How can one binder satisfy a surface that mixes greasy side chains with charged ones? Covering the greasy groups is favorable, but covering a charge costs energy unless a partner replaces the water it loses. That was the problem posed by this site on a polymerase nucleotidyl transferase domain-containing protein from an Actinomycetes bacterium, and the binder was a nanobody. Every structure and binding outcome here was computed, and none was measured.

The target sequence: MDAAIVVGLQKAKAAFPGADLIVFGSQARGSLRPGSDLDVCALFPTLTKDAFELAYDVSTEIHRHLDLALDVVVCDRQQFNARSQETWTLEYQIRAEGVIV

The starting nanobody, numbered sequentially along its chain: EVQLVESGGGLVQPGGSLRLSCAASGRTSGVAKMGWYRQAPGKGRELVAGIYVSTGDTGYADSVKGRFTISRDNAKNTLYLQMNSLRPEDTAVYYCAFFSASYYDYYVRLKSYWGQGTLVTVSS

In silico complex, binder last:
């Protein structure tokens, strides 16, 4: 994964104490192309506000540091852990291929 | 999915006005929020103004309140930014962004779509 992407995501993560940012999809596989979305899962220990608003906040903060189109998924950590055990879920895919930032 | 094309940028004197347009094409169902962002040289991209699709509620960065107005034309699938009383510090590339939300039982997925940007230069 591109070092500039890692640094930018680490800076953005600092705005969300207790959350993890996990890169998945093509960038996690090392195949990101110009113009491709950056797929990021934001795992929160608990959702302190509406999940859409959290996703928007995460997207906005990442854009302060990176000029990539974003696809942001917001999950509660307990729900993520439970669902990531089922092979047909997005959470399983994220756990299997994701890169924790 | 959604393609966005900005227009209306240019060179303008301090105190002047510009109106930016963002034409959207493609599937806009699921778009929950639209906004204008700007990026000055050497700086990160910052939110300028946003509008919620369902309620029409708007929000503005403190630096542009009272001078900029975000609006949309649903029939033409177009987002606007009216910029008045422009200042040199408003100089930036302005980007239109649409945010499409997908709601699931266990997570929300937010996909962002961006235009190529339009340059606004405020200089005497």
């Amino acid at each position: 994964m591109d070092a500039a992407i890692v640094v930018g995501l680490q800076k953005a993560k600092a705005a969300f104490p207790g959350a993890d940012l996990i890169v998945f999809g093509s960038q996690a596989r090392g195949s990101l192309r110009p113009g491709s979305d950056l797929d990021v899962c934001a795992l929160f220990p608990t959702l302190t506000k509406d999940a859409f608003e959290l996703a928007y906040d995460v997207s906005t903060e990442i854009h302060r540091h990176l000029d990539l189109a974003l696809d942001v998924v917001v999950c509660d950590r307990q729900q993520f852990n439970a669902r990531s055990q089922e092979t047909w879920t997005l959470e399983y895919q994220i756990r299997a291929e994701g890169v924790i930032v | 999915e959604v393609q966005l094309v900005e227009s209306g940028g240019g060179l303008v004197q301090p105190g002047g006005s510009l109106r930016l347009s963002c034409a959207a094409s493609g599937r806009t169902s699921g778009v929950a929020k639209m906004g204008w962002y700007r990026q000055a040289p050497g700086k990160g991209r910052e939110l300028v103004a946003g509008i919620y699709v369902s309620t029409g509620d708007t929000g503005y960065a403190d630096s542009v309140k009272g001078r900029f107005t975000i609006s949309r034309d649903n029939a033409k699938n177009t987002l606007y930014l009216q910029m008045n009383s422009l200042r040199p510090e408003d100089t930036a590339v302005y980007y239109c962004a649409f945010f499409s939300a997908s709601y699931y039982d266990y997570y929300v997925r937010l996909k962002s779509y961006w235009g190529q940007g339009t340059l606004v230069t405020v200089s005497s």

In the starting model, the binder's CDR3 ran alongside a target strand, pairing backbones with L70, V72 and V74. CDR1, CDR2 and part of the framework faced the target helix bearing F52, E53 and Y56.

## Mutant 1

We begin with A32->V/Y106->P/Y107->A. In CDR1, A32 touched target F52. In CDR3, Y106 lay against target Q79 and R83, and Y107 covered target V73, C75, L90 and E91. These mutations yielded a far looser predicted binder than the start. V32 still met F52, but P106 reached only Q79 and A107 only C75. Uncovering the greasy patch at V73 and L90 probably contributed.

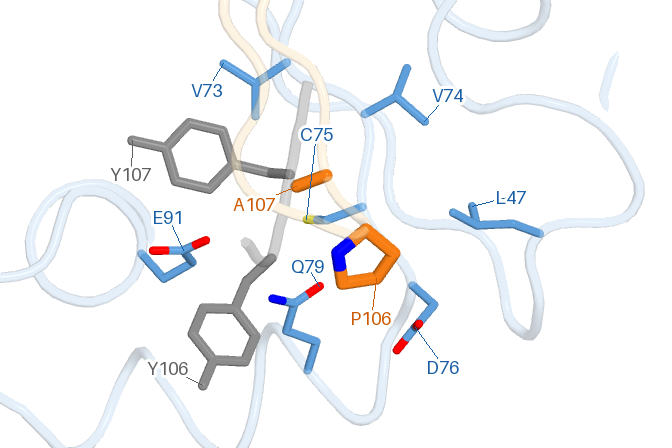
Y107->A and Y106->P near target V73, C75, Q79 and E91, with old side chains gray, new ones orange and target residues blue. Throughout, dashed lines are the polar contacts of just the one model drawn; only those that persist from model to model count as bonds in the text.

## Mutant 2

In Y107->P/L110->I/S112->W, all the mutations fell in CDR3. Y107 covered the target's V73 patch, L110 nestled against target F52, A55 and Y56 while pairing backbones with V72, and S112 hydrogen-bonded to the backbone of target L70. The modeling suggested much looser binding than the start. No reliable pose emerged, so the cause was uncertain, though proline and a branched isoleucine could both distort this stretch.

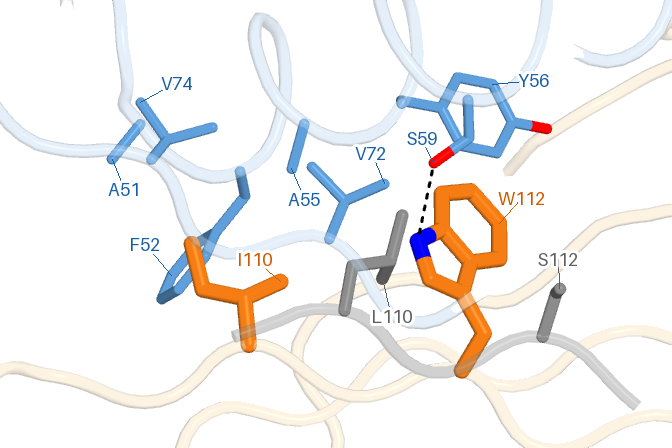
L110->I and S112->W near target F52, A55, Y56 and V72.

## Mutant 3

A32->E/S54->D added acids to CDR1 and CDR2. A32 touched target F52, while S54 had no lasting contact. Predicted binding was enhanced, and this became the best design so far. E32 still touched F52, D54 stayed clear of the target, and binder Y52 lost its contact with target F52. These contacts did not explain the gain.

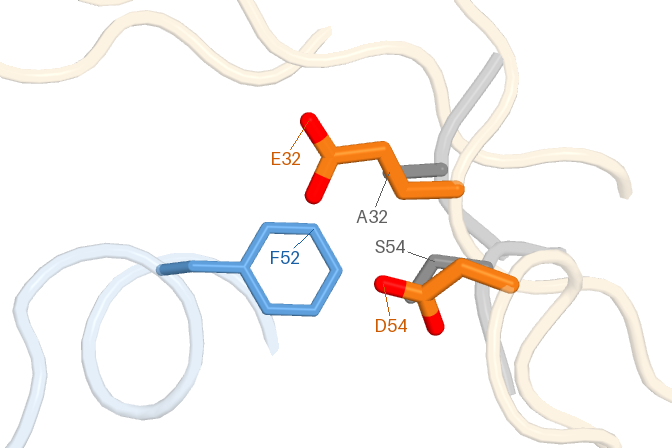
A32->E and S54->D, with target F52.

## Mutant 4

Next came Y52->K/Y106->L/S112->W. In CDR2, Y52 hydrogen-bonded to target E53; Y106 met target Q79 and R83, and S112 bonded to target L70. The mutant was predicted to fall far below the best design so far, and could not be placed with confidence. Tryptophan at 112 may have been too bulky, but it had company both times it appeared.

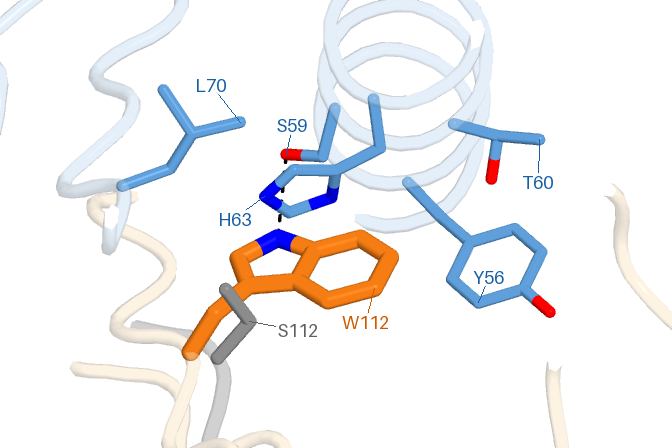
S112->W near target Y56, S59, H63 and L70.

## Mutant 5

L110->F/S112->L enlarged the leucine lying against target F52, A55 and Y56, and the serine bonded to target L70. Predicted binding went sharply down, with no dependable pose. Both new residues were hydrophobic, so greasiness alone was apparently not enough. The space around 110 may have suited leucine's particular shape.

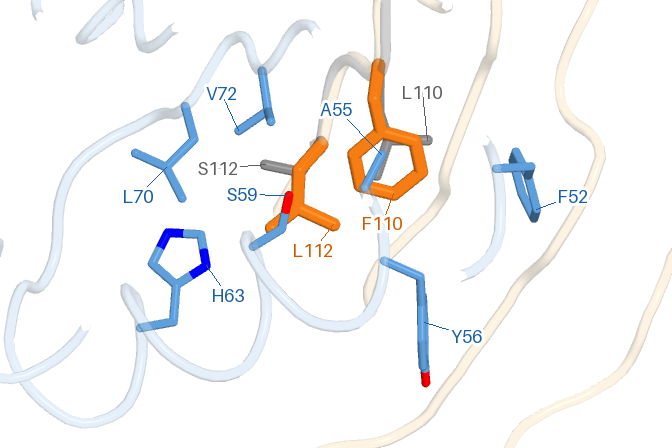
L110->F and S112->L near target F52, A55, Y56 and L70.

## Mutant 6

Y52->N/Y107->F/V108->T altered the partner of target E53, the ring over target V73 and L90, and a CDR3 valine that touched target A51 and paired with V74. The computed outcome was a decline. F107 kept the tyrosine's contacts, and T108 kept the valine's while adding target F52, but N52 only grazed E53. The lost hydrogen bond may have mattered, despite a new salt bridge from binder K33 to E53.

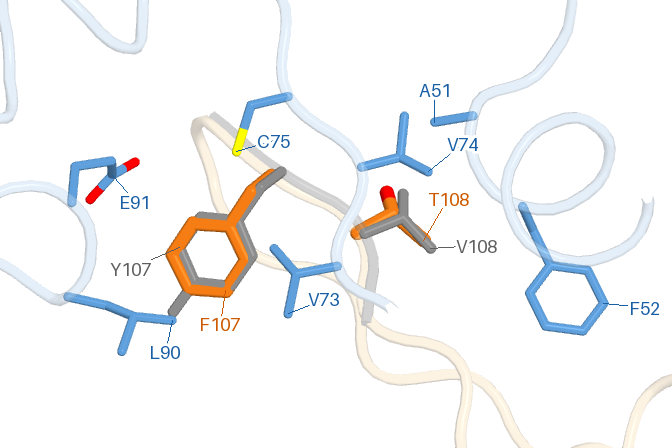
Y107->F and V108->T near target A51, V73, V74 and L90.

## Mutant 7

F99->M/Y106->T replaced CDR3 rings that rested on target Y56 and on target Q79 and R83, respectively. It yielded a looser predicted binder. Both contacts survived, and T106 even added a hydrogen bond to target E91, while binder S112 lost its side-chain bond to target L70. The contacts offered no clear explanation.

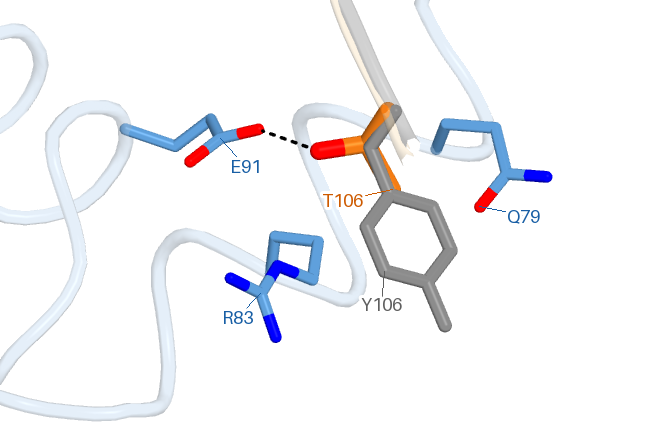
Y106->T near target Q79, R83 and E91.

## Mutant 8

In F99->P/S100->A/S112->M, F99 had touched target Y56, S100 had no regular partner, and S112 had bonded to target L70. The modeled complex suggested tighter binding, making this the best design so far. P99 met both F52 and Y56, A100 stayed out of contact, and M112 gave up the L70 bonds to lie against Y56. In the binder framework, Y37 gained contact with target T60, and R45 a backbone bond to target H63. Better coverage of this helix plausibly helped, though no single mutation could be credited.

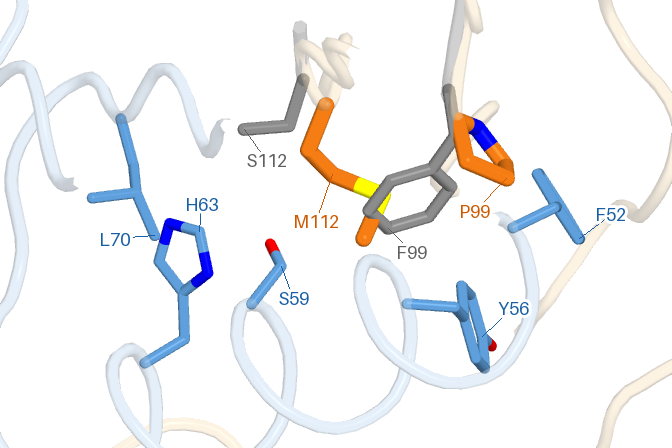
S112->M and F99->P near target F52, Y56 and L70.

## Mutant 9

A101->L/Y106->H/L110->F changed an alanine touching target F52, the tyrosine at target Q79 and R83, and the leucine at target F52, A55 and Y56. Predicted binding was greatly diminished, and the binder found no settled position. Larger side chains at both 101 and 110 may have crowded F52.

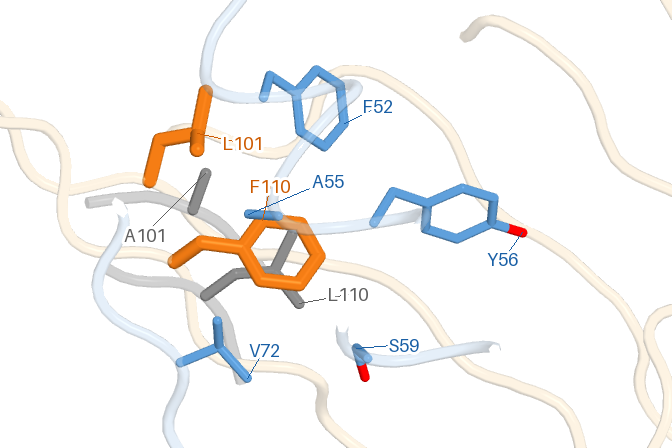
L110->F and A101->L near target F52, A55 and Y56.

## Mutant 10

We turn to G30->S/E32->F/Y106->G. In CDR1, G30 made no sustained contact and E32 touched target F52; Y106 lay on target Q79 and R83. The mutant was predicted to outperform the best design so far, and took its place. Neither S30 nor F32 held on to the target, and G106 merely brushed it. However, binder D105 now formed a salt bridge and a backbone hydrogen bond with target R83. Glycine may have given the loop the room or flexibility for this, although the CDR1 mutations could also have contributed.

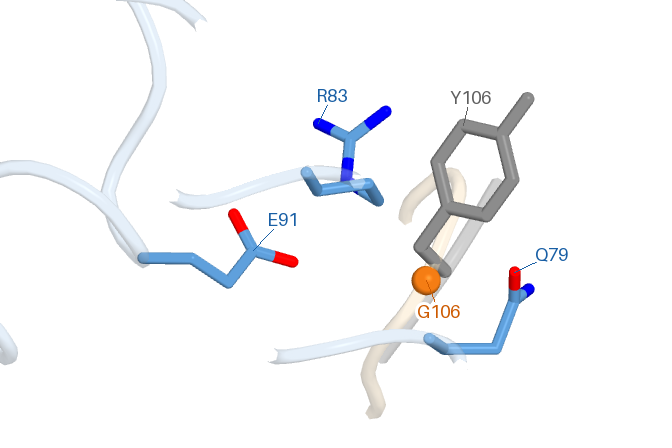
Y106->G near target Q79, R83 and E91.

## Mutant 11

A101->V/Y107->N/M112->A altered the residues touching target F52, the target's V73 and L90 patch, and target Y56, respectively. Expected binding dropped steeply, and no trustworthy pose remained. A small polar asparagine would cover a greasy patch poorly, and alanine would lack methionine's reach, but these effects could not be separated.

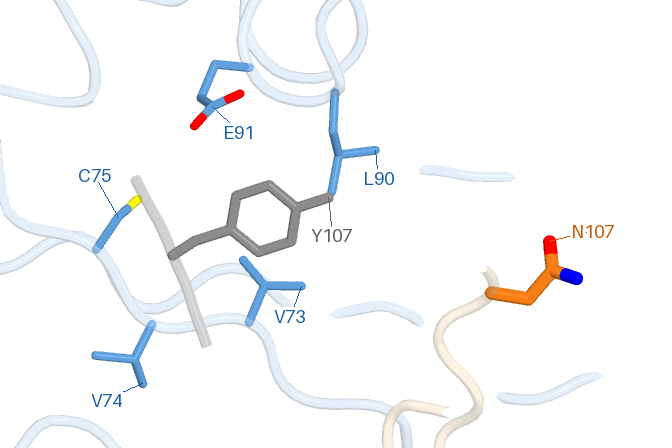
Y107->N, laid onto the earlier design's pose, near target V73, C75, L90 and E91.

## Mutant 12

Y52->F/R109->F removed the hydroxyl that bonded to target E53 and the CDR3 arginine that formed salt bridges with target D39 and D71. The predicted outcome was a large decline. The new ring at binder position 52 lost steady contact, and binder K33 lost its bridge to E53. F109 found target F24, D71, V73 and L90, but nonpolar contact probably could not make up for leaving those acids unpaired.

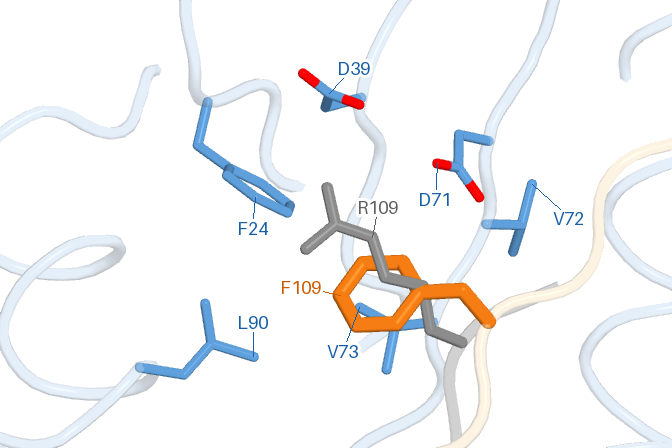
R109->F near target F24, D39, D71 and L90.

## Mutant 13

Y103->F/D105->E/L110->F changed the CDR3 tyrosine touching target F52, the aspartate paired with target R83, and the leucine beside target A55. It yielded a much looser predicted binder, with no credible pose. The first two mutations were conservative, and L110->F had accompanied such collapses before, so suspicion fell mainly on it.

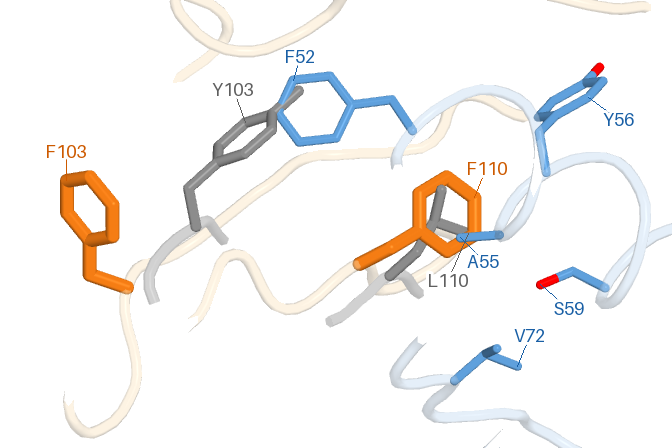
L110->F and Y103->F near target F52, A55 and Y56.

## Mutant 14

Y52->W/L110->P replaced the partner of target E53 and the leucine that paired backbones with target V72. The modeling suggested far looser binding and left the pose unresolved. Proline has no backbone NH to donate, so it would be expected to disrupt strand pairing, while tryptophan might not fit where tyrosine had.

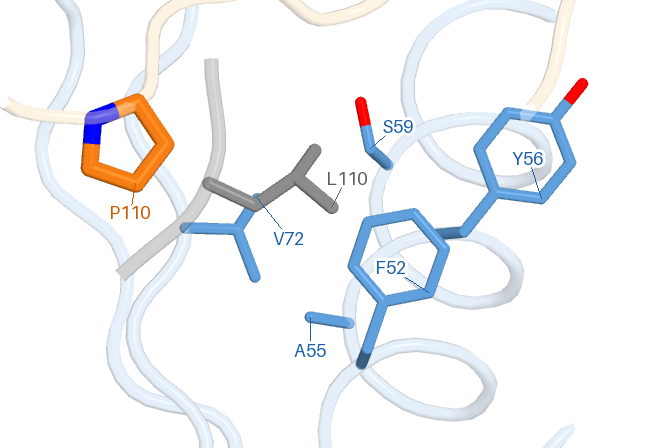
L110->P, laid onto the earlier design's pose, near target F52, Y56 and V72.

## Mutant 15

In R109->I/M112->L, the arginine had bridged target D39 and D71, and the methionine had touched target Y56. Predicted binding was strongly diminished. I109 touched only D71, with no charge to offer. L112 reached target Y56, S59 and T60, but binder R45 lost its links to target H63 and D67. Both the missing charge and a shifted framework may have been costly.

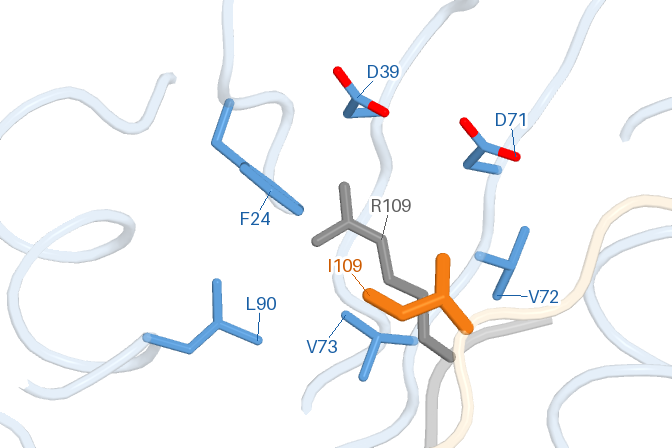
R109->I near target D39, D71 and V73.

## Mutant 16

Next was K33->V/Y107->L/R109->Y. In CDR1, K33 lay on target F52 and Y56 and bridged to E53; Y107 covered target V73, L90 and E91, and R109 paired with target D39 and D71. The mutant was predicted to underperform badly. V33 and L107 kept the nonpolar contacts, but Y109 met only L90, binder Y52 let go of E53, and binder D105 came close to the like-charged E91. Stripping positive charges from an acidic site was the likely problem.

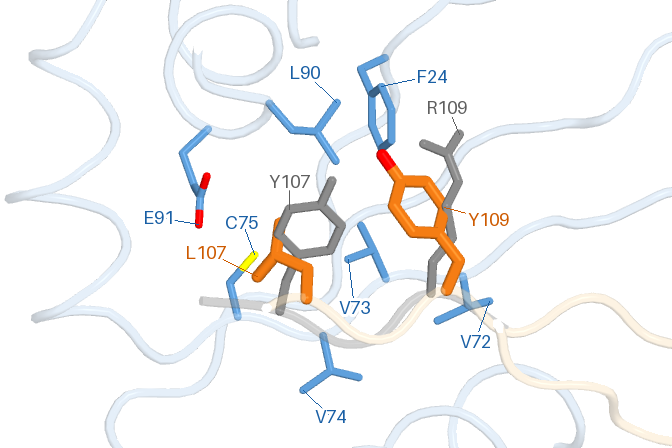
R109->Y and Y107->L near target V73, L90 and E91.

## Mutant 17

Y52->D/Y107->N/L110->I changed the residues facing target E53, target V73 and L90, and target F52, A55 and Y56. Computed binding fell a long way, with no convincing pose. Aspartate could repel E53, asparagine would offer little nonpolar surface, and isoleucine branches closer to the backbone than leucine. Any of these might have contributed.

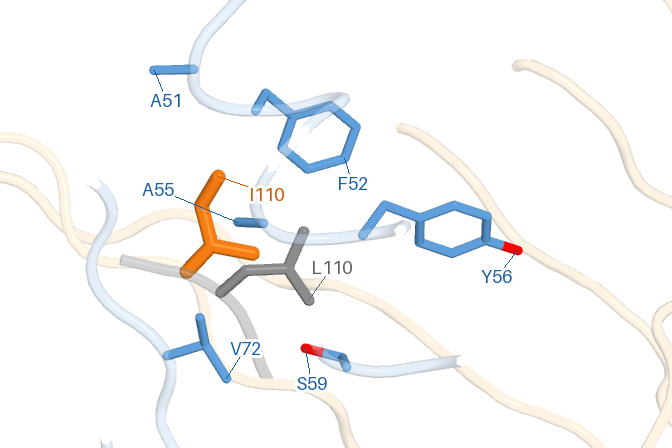
L110->I near target F52, A55, Y56 and V72.

## Mutant 18

G106->S/Y107->M/R109->I altered the glycine that skimmed the target around R83, the tyrosine over target V73 and L90, and the arginine at target D39 and D71. The predicted result was a decline. S106 only grazed R83, and M107 kept the patch covered while adding target C75. I109 again lacked the salt bridges, a likely cost. The loss was smaller than in mutant 15, which shared R109->I, so the accompanying mutations evidently mattered too.

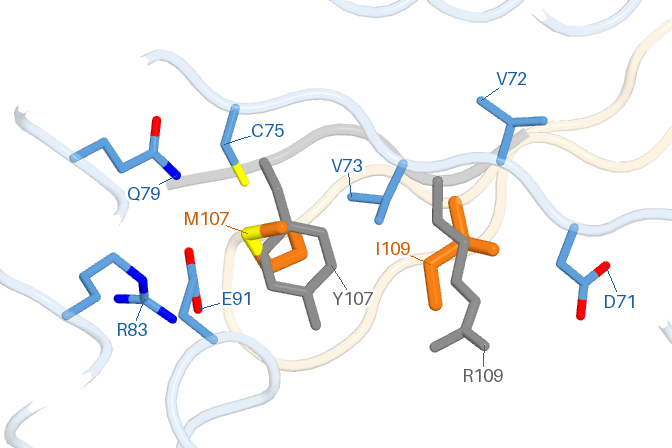
Y107->M and R109->I near target D71, V73, C75 and E91.

## Mutant 19

Y103->T/D105->E/R109->Y changed the partners of target F52, target R83, and target D39 and D71. It yielded a far looser predicted binder whose position was uncertain. This fitted the other losses of R109, although the missing ring at 103 or the longer acid at 105 could have shared responsibility.

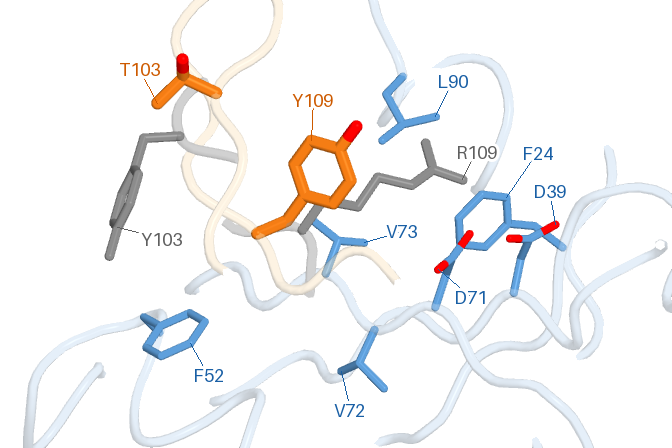
R109->Y and Y103->T near target D39, F52 and D71.

## What this target wants

The best design overall was mutant 10, carrying G30->S/A32->F/S54->D/F99->P/S100->A/Y106->G/S112->M relative to the start. It was predicted to bind far better than the starting nanobody, with a confidently modeled interface.

Its sequence: EVQLVESGGGLVQPGGSLRLSCAASGRTSSVFKMGWYRQAPGKGRELVAGIYVDTGDTGYADSVKGRFTISRDNAKNTLYLQMNSLRPEDTAVYYCAFPAASYYDGYVRLKMYWGQGTLVTVSS

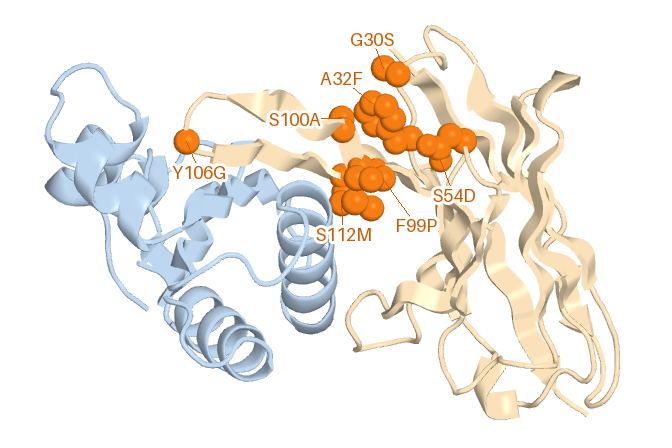
The final complex, with the target pale blue, the binder pale orange and side chains that differ from the start as orange spheres.

Because mutations always came in groups, the lessons about single positions remained inferences. The predictions favored a CDR3 that paired with the target strand through binder V108 and L110, with leucine fitting against target F52, A55 and Y56. Every mutant with isoleucine, phenylalanine or proline at 110 lost its pose. They also favored tyrosine at 107, covering target V73 and L90, and compact nonpolar coverage of target F52 and Y56 by binder P99, A101 and M112, alongside Y103.

Around that core, the preferred models gave the target's charges partners: binder R109 for target D39 and D71, binder K33 and Y52 for target E53, and binder D105 for target R83, with glycine beside it at 106. Binder R45 and K111, never mutated, paired with target D67 and D37.

For this target, the predictions argued against extra bulk at binder 101, tryptophan at 112, small or polar replacements at 107 and the loss of tyrosine at 52. Above all, they argued against reshaping L110 or trading the charge of R109 for a neutral side chain.